# Nanobody variants against a Eubacteriales prohead protease

Target, the prohead protease (possibly a single domain of it): MDIRKLLFKTLNIKPITNLTVDNKVYYLHIPNIPKEGQYVEYEILNEYGEDYGDGREILTTYRIQVDIFSYKAGDKFFELEKEIRKAMLSNGFIKENVFDAYEKETKLYHKAMRFNITL

Starting binder, a 119-residue nanobody (VHH): EVQLVESGGGVVQPGGSLRLSCAASGFTFKDHAMYWYRQAAGIERELIASIFISGLTAYVDSVKGRFTISRDNSENTMYLQMNSLRAEDTGLYYCATRLVTRSGDIPVWGQGTLVTVSS

Computed backbone of the complex, before any changes:
Amino acid sequence: MDIRKLLFKTLNIKPITNLTVDNKVYYLHIPNIPKEGQYVEYEILNEYGEDYGDGREILTTYRIQVDIFSYKAGDKFFELEKEIRKAMLSNGFIKENVFDAYEKETKLYHKAMRFNITL
Amino acid sequence: EVQLVESGGGVVQPGGSLRLSCAASGFTFKDHAMYWYRQAAGIERELIASIFISGLTAYVDSVKGRFTISRDNSENTMYLQMNSLRAEDTGLYYCATRLVTRSGDIPVWGQGTLVTVSS
Repeated sequence: MDIRKLLFKTLNIKPITNLTVDNKVYYLHIPNIPKEGQYVEYEILNEYGEDYGDGREILTTYRIQVDIFSYKAGDKFFELEKEIRKAMLSNGFIKENVFDAYEKETKLYHKAMRFNITL
Repeated sequence: EVQLVESGGGVVQPGGSLRLSCAASGFTFKDHAMYWYRQAAGIERELIASIFISGLTAYVDSVKGRFTISRDNSENTMYLQMNSLRAEDTGLYYCATRLVTRSGDIPVWGQGTLVTVSS
């Protein structure tokens, strides 16, 4: 199973991409930060193996972060969070923490959403 | 009311085949990842196969190449084709999903169907 393919197919859906400035989601980093609107980045923070069954199976736990960056913390910012959470949970990801920040240097509101999945 | 109902279990000789079905009702089947678990006597349930919303699949190593998970969204039914059955495949087979609710997500289980591989 390719976790990157699963993540892309989970996040690359119209309810999410329609709320972004360029109708895309980006692995790791957007190549050019837009001057308006909002965008989504996702990454795999780490992975580790766990013994399963009688020790004959090894499953991998992936820890995931999905980031929303927006020039406005308004209705579209909140709705994008909701659509990402819905898509991730519906496809078997387990929600962890959510962190909000304001990036003074870029003047972007930032929401970091963390999930895990064991495959 | 949400229900998952397994069928197709039975007694089979080693090397034989069975096809399990999971009929789902009470939720939007096509919008949820679906799972098969099995439980042998005296041990806890173990995940053996997953099918995601996109149609991507994942398997534990002990069933790879022998079992095939599939879904028919028009019939709200998930399947498990089990080939080359072995004595260690004996157990209760459960279908499962997780439902996203306003308060979070909750696991939903069927009641199980028994597979006996007798040597």

The modelled site on the target includes the helical residues Lys5, Leu6, Lys9, Arg85, Lys86, Leu89, Ser90 and Asn91. Strands supply Tyr52, Arg56, Glu57, Leu59, Ile117 and Leu119, and loops add Met1, Gly53 and Gly92.

All structures and binding outcomes here come from prediction, not from measurement. Residues are numbered sequentially along each chain, not by an antibody scheme. Each design makes one replacement in the reference, meaning the best design so far. At first this is the starting nanobody, which cannot be placed reliably on the target.

## V100M

If we introduce V100M in the binder's CDR3, the prediction is looser binding. Methionine is longer and more flexible than the compact, branched valine. Neither version has a dependable pose, so contacts cannot explain the loss, and Val100 stays.

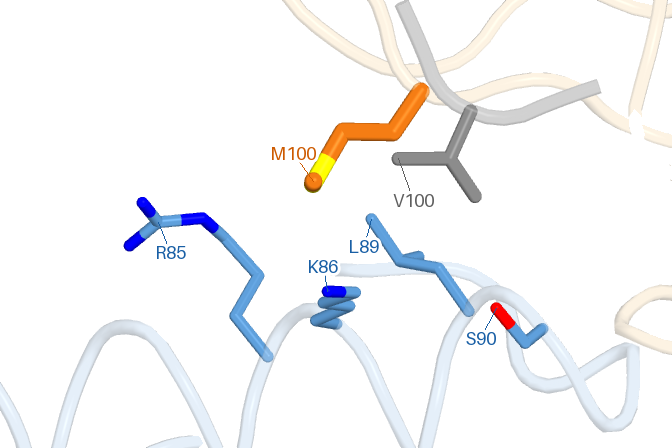
V100M, with the old side chain in gray, the new one in orange, and target Arg85, Lys86, Leu89 and Ser90 in blue. Dashes in these pictures mark polar contacts in a single prediction; a bond that most other predictions lack is treated as absent in the text.

## I53V

The I53V variant looks like a worse predicted binder than the reference. The replacement shortens a CDR2 side chain by one carbon while keeping its branching. Lost hydrophobic surface may matter, but both poses are too uncertain to say. Ile53 is kept.

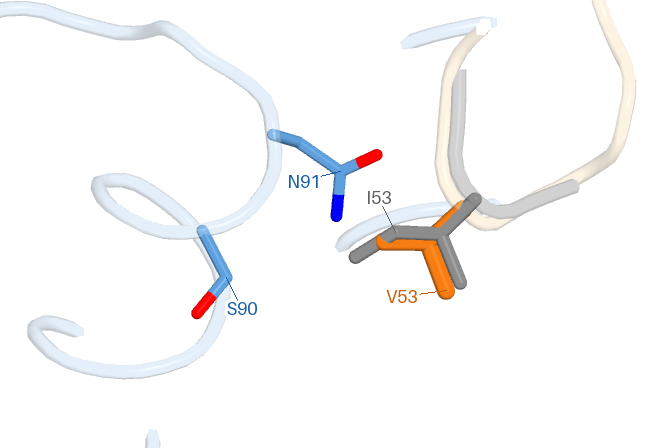
I53V, shown with target Ser90 and Asn91.

## V100S

Taken on its own, V100S is predicted to disfavor binding. Serine makes this CDR3 position small and polar, and the nanobody still finds no settled placement. Since methionine also loses, valine's size and shape may both count. The reference is unchanged.

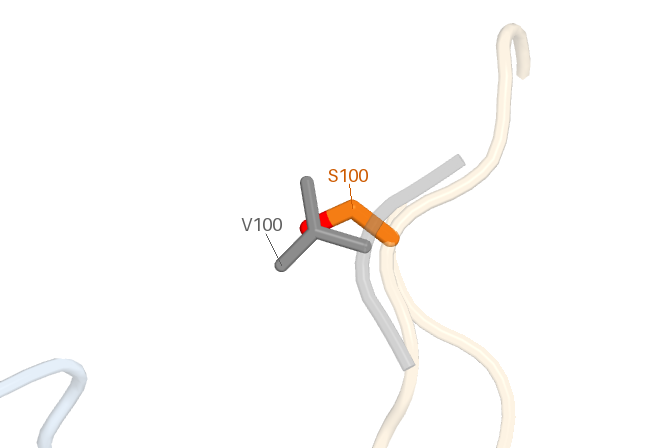
V100S, with the old binder laid onto the new pose and no target residue near enough to draw.

## L56V

As for L56V, this binder is expected to hold the target more loosely. Valine has less reach than the CDR2 leucine and branches closer to the backbone. There is no trustworthy pose on either side to link that to a contact. Leu56 remains.

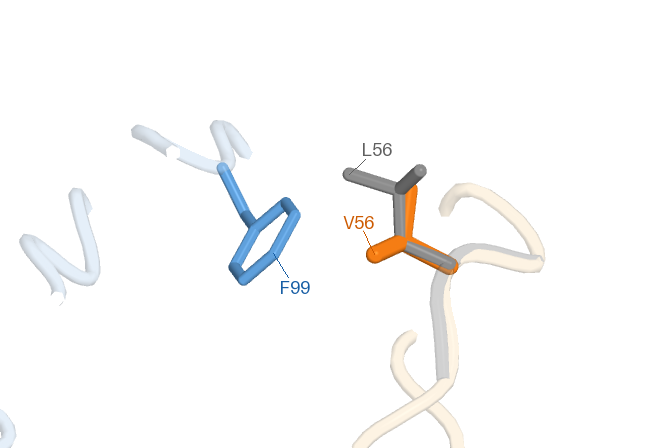
L56V and target Phe99, with the old binder laid onto the new pose.

## D105F

With D105F introduced, we see weaker computed binding. A small acidic residue in CDR3 becomes a large aromatic one. Placement is uncertain before and after, so the cause is unclear, and the replacement is dropped.

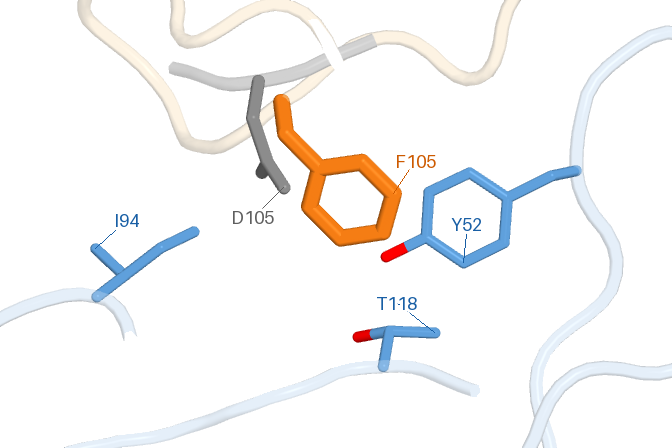
D105F with target Tyr52, Ile94 and Thr118, the old binder overlaid on the new pose.

## H32Y

In prediction, the H32Y variant looks like a far better binder than the reference. The nanobody now takes a well-defined pose, with Tyr32 of CDR1 resting against target Ser90. Tyrosine offers a larger ring than histidine, and it plausibly covers the small serine and the surrounding helix surface more fully. This design becomes the reference.

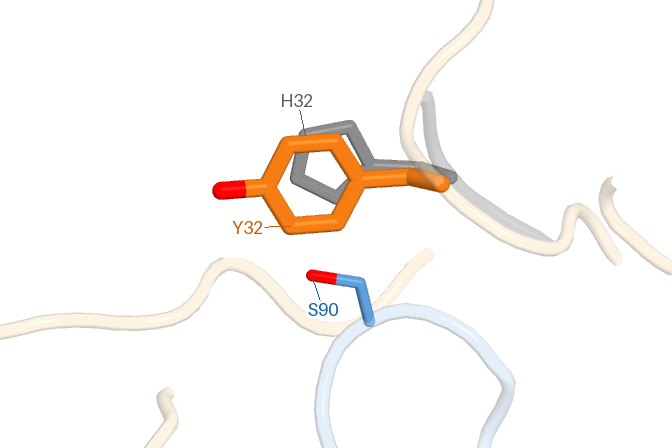
H32Y beside target Ser90.

## Y32N

By itself, Y32N appears to strongly disfavor binding in the model. The ring that lies against target Ser90 gives way to a short amide, and the pose is no longer reliable. Hydrogen-bonding ability alone seems a poor substitute for tyrosine's broad face. Tyr32 stays.

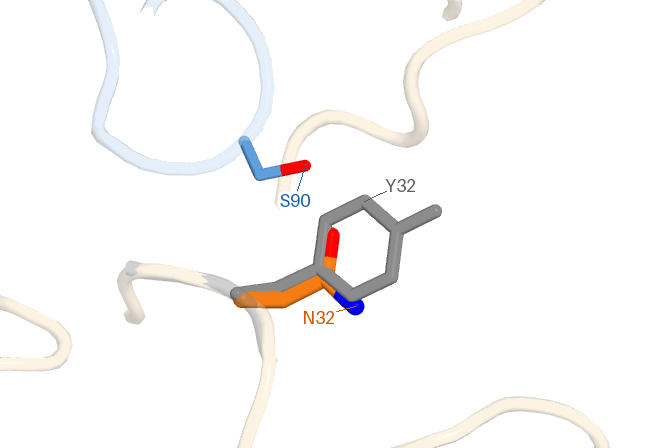
Y32N and target Ser90, with the variant laid onto the earlier design's pose.

## V100L

Turning to V100L, the binder is predicted to bind much more loosely. In the reference, Val100 sits against target Leu89 and Ser90, whereas the leucine variant cannot be placed with confidence. Leucine is also hydrophobic, so its extra length and different branching probably fit this spot badly. Val100 is retained.

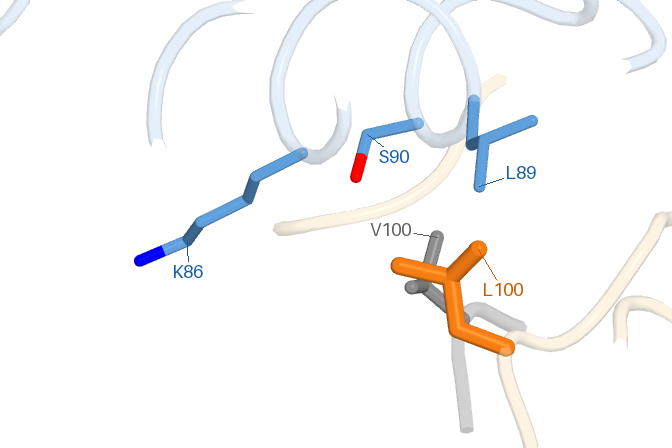
V100L with target Lys86, Leu89 and Ser90.

## Y32T

If we introduce Y32T, we see much looser predicted binding. The reference has Tyr32 packed against target Ser90, and with threonine the pose becomes uncertain. Like histidine and asparagine, threonine is polar and smaller than tyrosine, which suggests that the position needs a large ring. The reference stands.

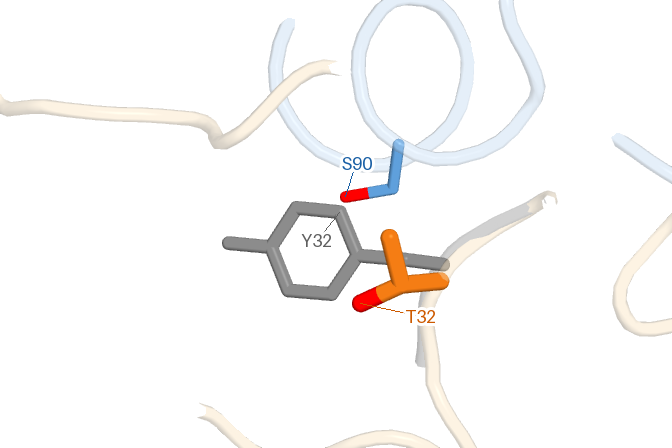
Y32T next to target Ser90.

## D31S

The D31S variant is modelled as a better binder than the reference. Asp31 in CDR1 only grazes target Ser90, and Ser31 does the same, so the contacts do not account for the gain. A small neutral group may be easier than a carboxylate to accommodate at the rim of the interface. D31S is carried forward with H32Y.

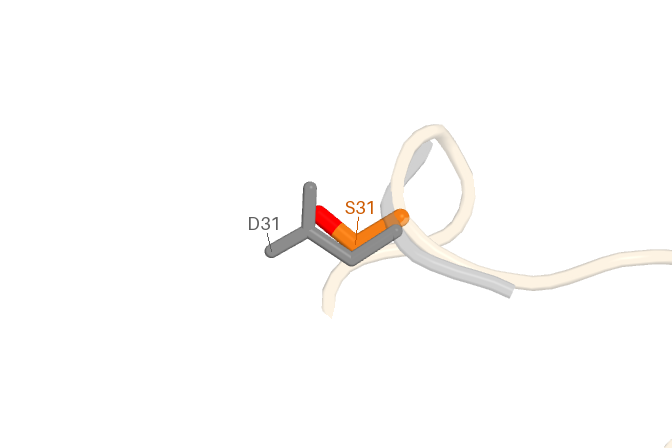
D31S, with no target residue close enough to be drawn.

## R102S

Taken alone, R102S is predicted to favor binding. Neither arginine nor serine at this CDR3 position keeps a consistent contact with the target in this comparison. Elsewhere, binder Ala58 gains packing against target Met1, while binder Val60 loses its contact with target Tyr52. The benefit may be indirect, with the loop settling differently once the long, charged side chain is gone. R102S joins the reference.

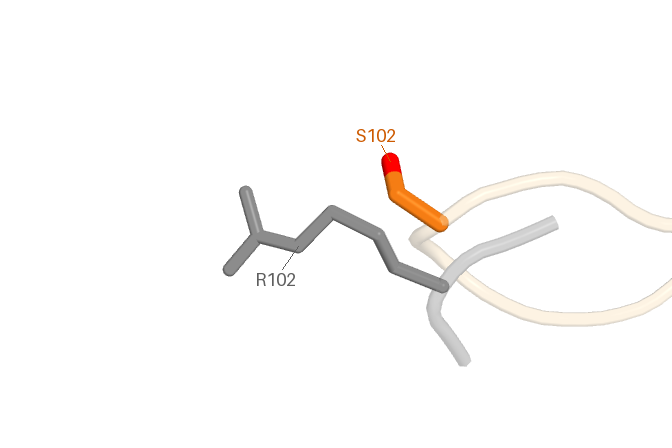
R102S, with no target residue within drawing distance.

## V100T

In the case of V100T, the binder is expected to hold the target far more loosely. Val100 touches both target Leu89 and Ser90, but Thr100 keeps only Leu89. Binder Arg98 gains a hydrogen bond to the backbone of target Gly92, which does not rescue the design. Threonine has nearly valine's shape, with a hydroxyl replacing a methyl, so the position seems to need nonpolar character as well as fit. Val100 stays.

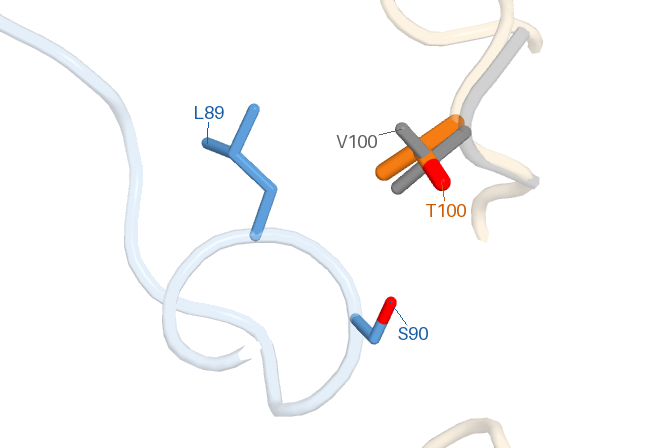
V100T with target Leu89 and Ser90.

## Y35L

When we introduce Y35L, predicted binding holds about steady. Tyr35 in CDR1 brushes target Asn91 and Gly92, while Leu35 makes no lasting contact. Binder Arg98 picks up packing against target Ile94. The ring's light contacts may be worth little, or the new one may offset their loss. The reference keeps Tyr35.

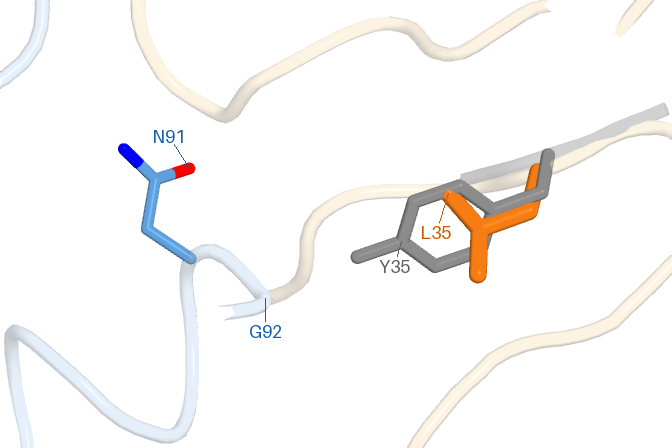
Y35L with target Asn91 and Gly92.

## Y32N alongside Ser31 and Ser102

The Y32N variant, now made with D31S and R102S in place, looks like a far worse predicted binder than the reference. Where Tyr32 packs against target Ser90, Asn32 hardly reaches it. Binder Val60 regains its contact with target Tyr52, but neither that nor the two serines appears to make up for the ring. Tyr32 is kept.

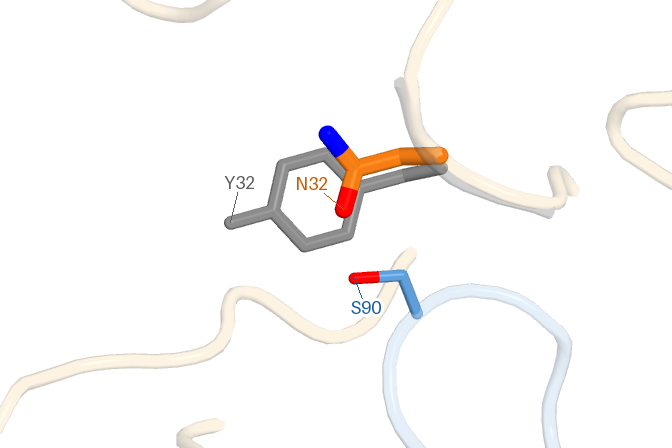
Y32N, shown with target Ser90.

## D105T

On its own, D105T appears to favor binding in the prediction. Asp105 in CDR3 only skims target Leu89, whereas Thr105 packs against it. A small, neutral side chain with a methyl group is a plausible better partner for leucine than a carboxylate. Removing the charge may not be enough, since bulky phenylalanine loses here in the starting nanobody.

Binder Arg98 also gains a hydrogen bond to the backbone of target Gly92. The same bond appears with V100T, so it does not by itself signal a better design. D105T enters the reference.

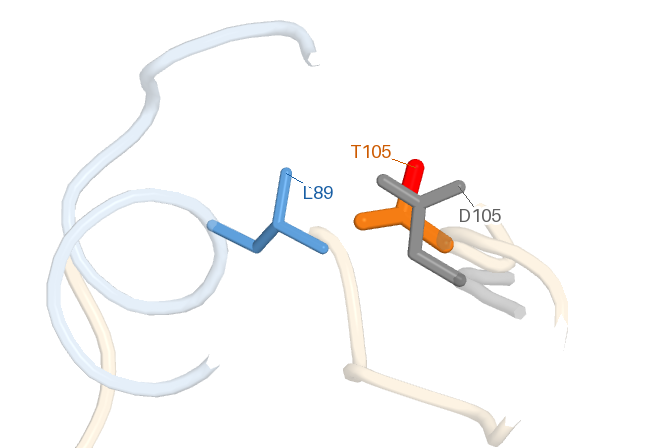
D105T beside target Leu89.

## S103D

As for S103D, the binder is predicted to bind about as well as the reference. Serine and aspartate at this CDR3 position both make only glancing contact with target Arg85. An acid could pair with arginine, but no salt bridge appears in the model. Ser103 remains.

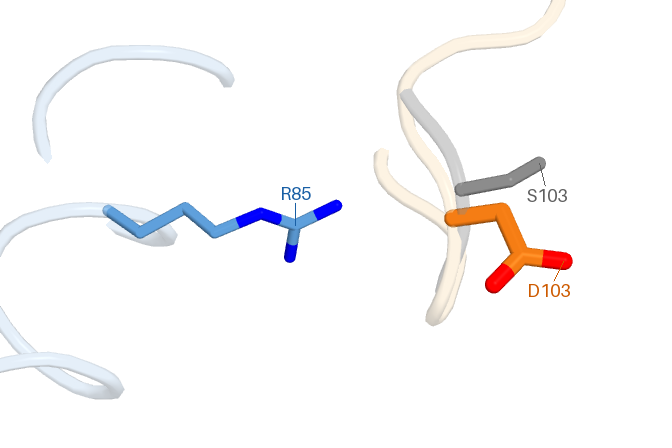
S103D near target Arg85.

## F52W

If we introduce F52W, the computed result is much looser binding. Phe52 in CDR2 nestles among target Met1, Leu6, Asn91, Ile117 and Leu119, a mostly hydrophobic cluster. With tryptophan, the nanobody loses its defined pose. The cluster probably fits a phenyl ring closely and lacks room for the larger indole. Phe52 is retained.

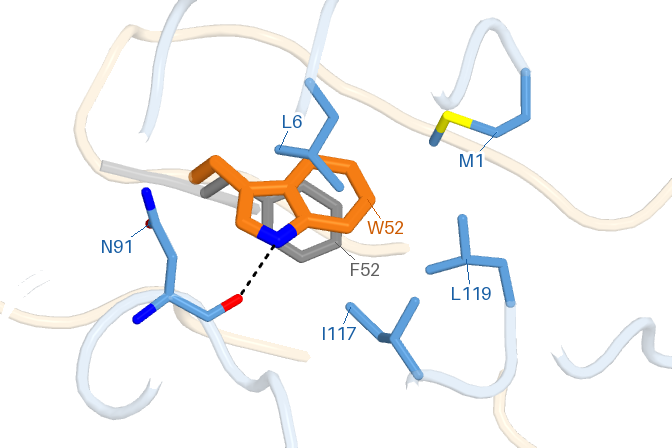
F52W with target Met1, Leu6, Asn91, Ile117 and Leu119.

## D31S, H32Y, R102S and D105T together

The best design overall carries these four replacements. It is predicted to bind far better than the starting nanobody, and its interface is modelled with confidence.

Final sequence: EVQLVESGGGVVQPGGSLRLSCAASGFTFKSYAMYWYRQAAGIERELIASIFISGLTAYVDSVKGRFTISRDNSENTMYLQMNSLRAEDTGLYYCATRLVTSSGTIPVWGQGTLVTVSS

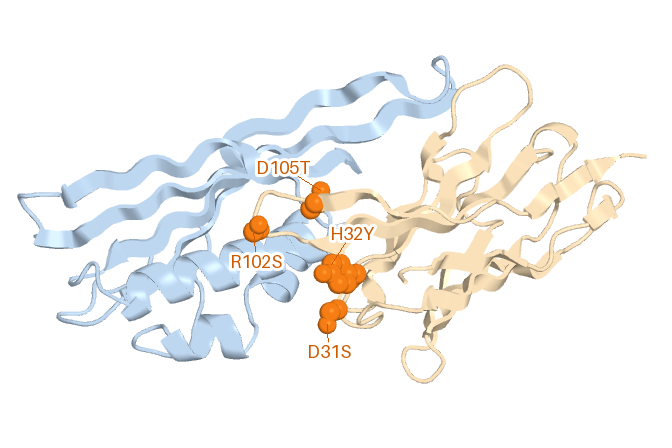
The whole final complex, with the target in pale blue, the binder in pale orange, and side chains that differ from the start as orange spheres.

## What this target wants from a binder

The predictions favor close packing on the target helix around Leu89, Ser90 and Asn91. Binder position 32 does best with tyrosine over Ser90, far ahead of histidine, asparagine or threonine. Position 100 prefers compact, nonpolar valine against Leu89 and Ser90, and position 105 prefers threonine against Leu89. Binder Ala33 and Ile53 add packing and backbone hydrogen bonds along the same stretch. The backbones of binder Thr101 and Ser102 bond to target Arg85 in the final model, and binder Arg98 bonds to the backbone of target Gly92.

In CDR2, the predictions favor phenylalanine at position 52, within the target's hydrophobic cluster. They also favor keeping Ile53 and Leu56, the latter lying against target Lys5, Leu6 and Lys9, although those comparisons come from uncertain poses. At binder positions 31 and 102, serine is preferred to the original charged residues, for reasons the contacts leave open.

The framework also meets the target. Binder Glu46 forms a salt bridge with target Arg56, binder Leu47 lies against target Tyr52, and binder residues 60 to 62 engage target Glu57. That glutamate sits close to the like charges of binder Glu46 and Asp61, but no design tests these positions.

The changes to avoid, by these predictions, are shrinking Tyr32, enlarging Phe52, making Val100 longer or polar, and trimming Ile53 or Leu56 to valine. Added hydrophobic bulk does not help in any position where methionine, leucine, phenylalanine or tryptophan supplies it, so the favored side chain seems to be the one sized to its patch of the target.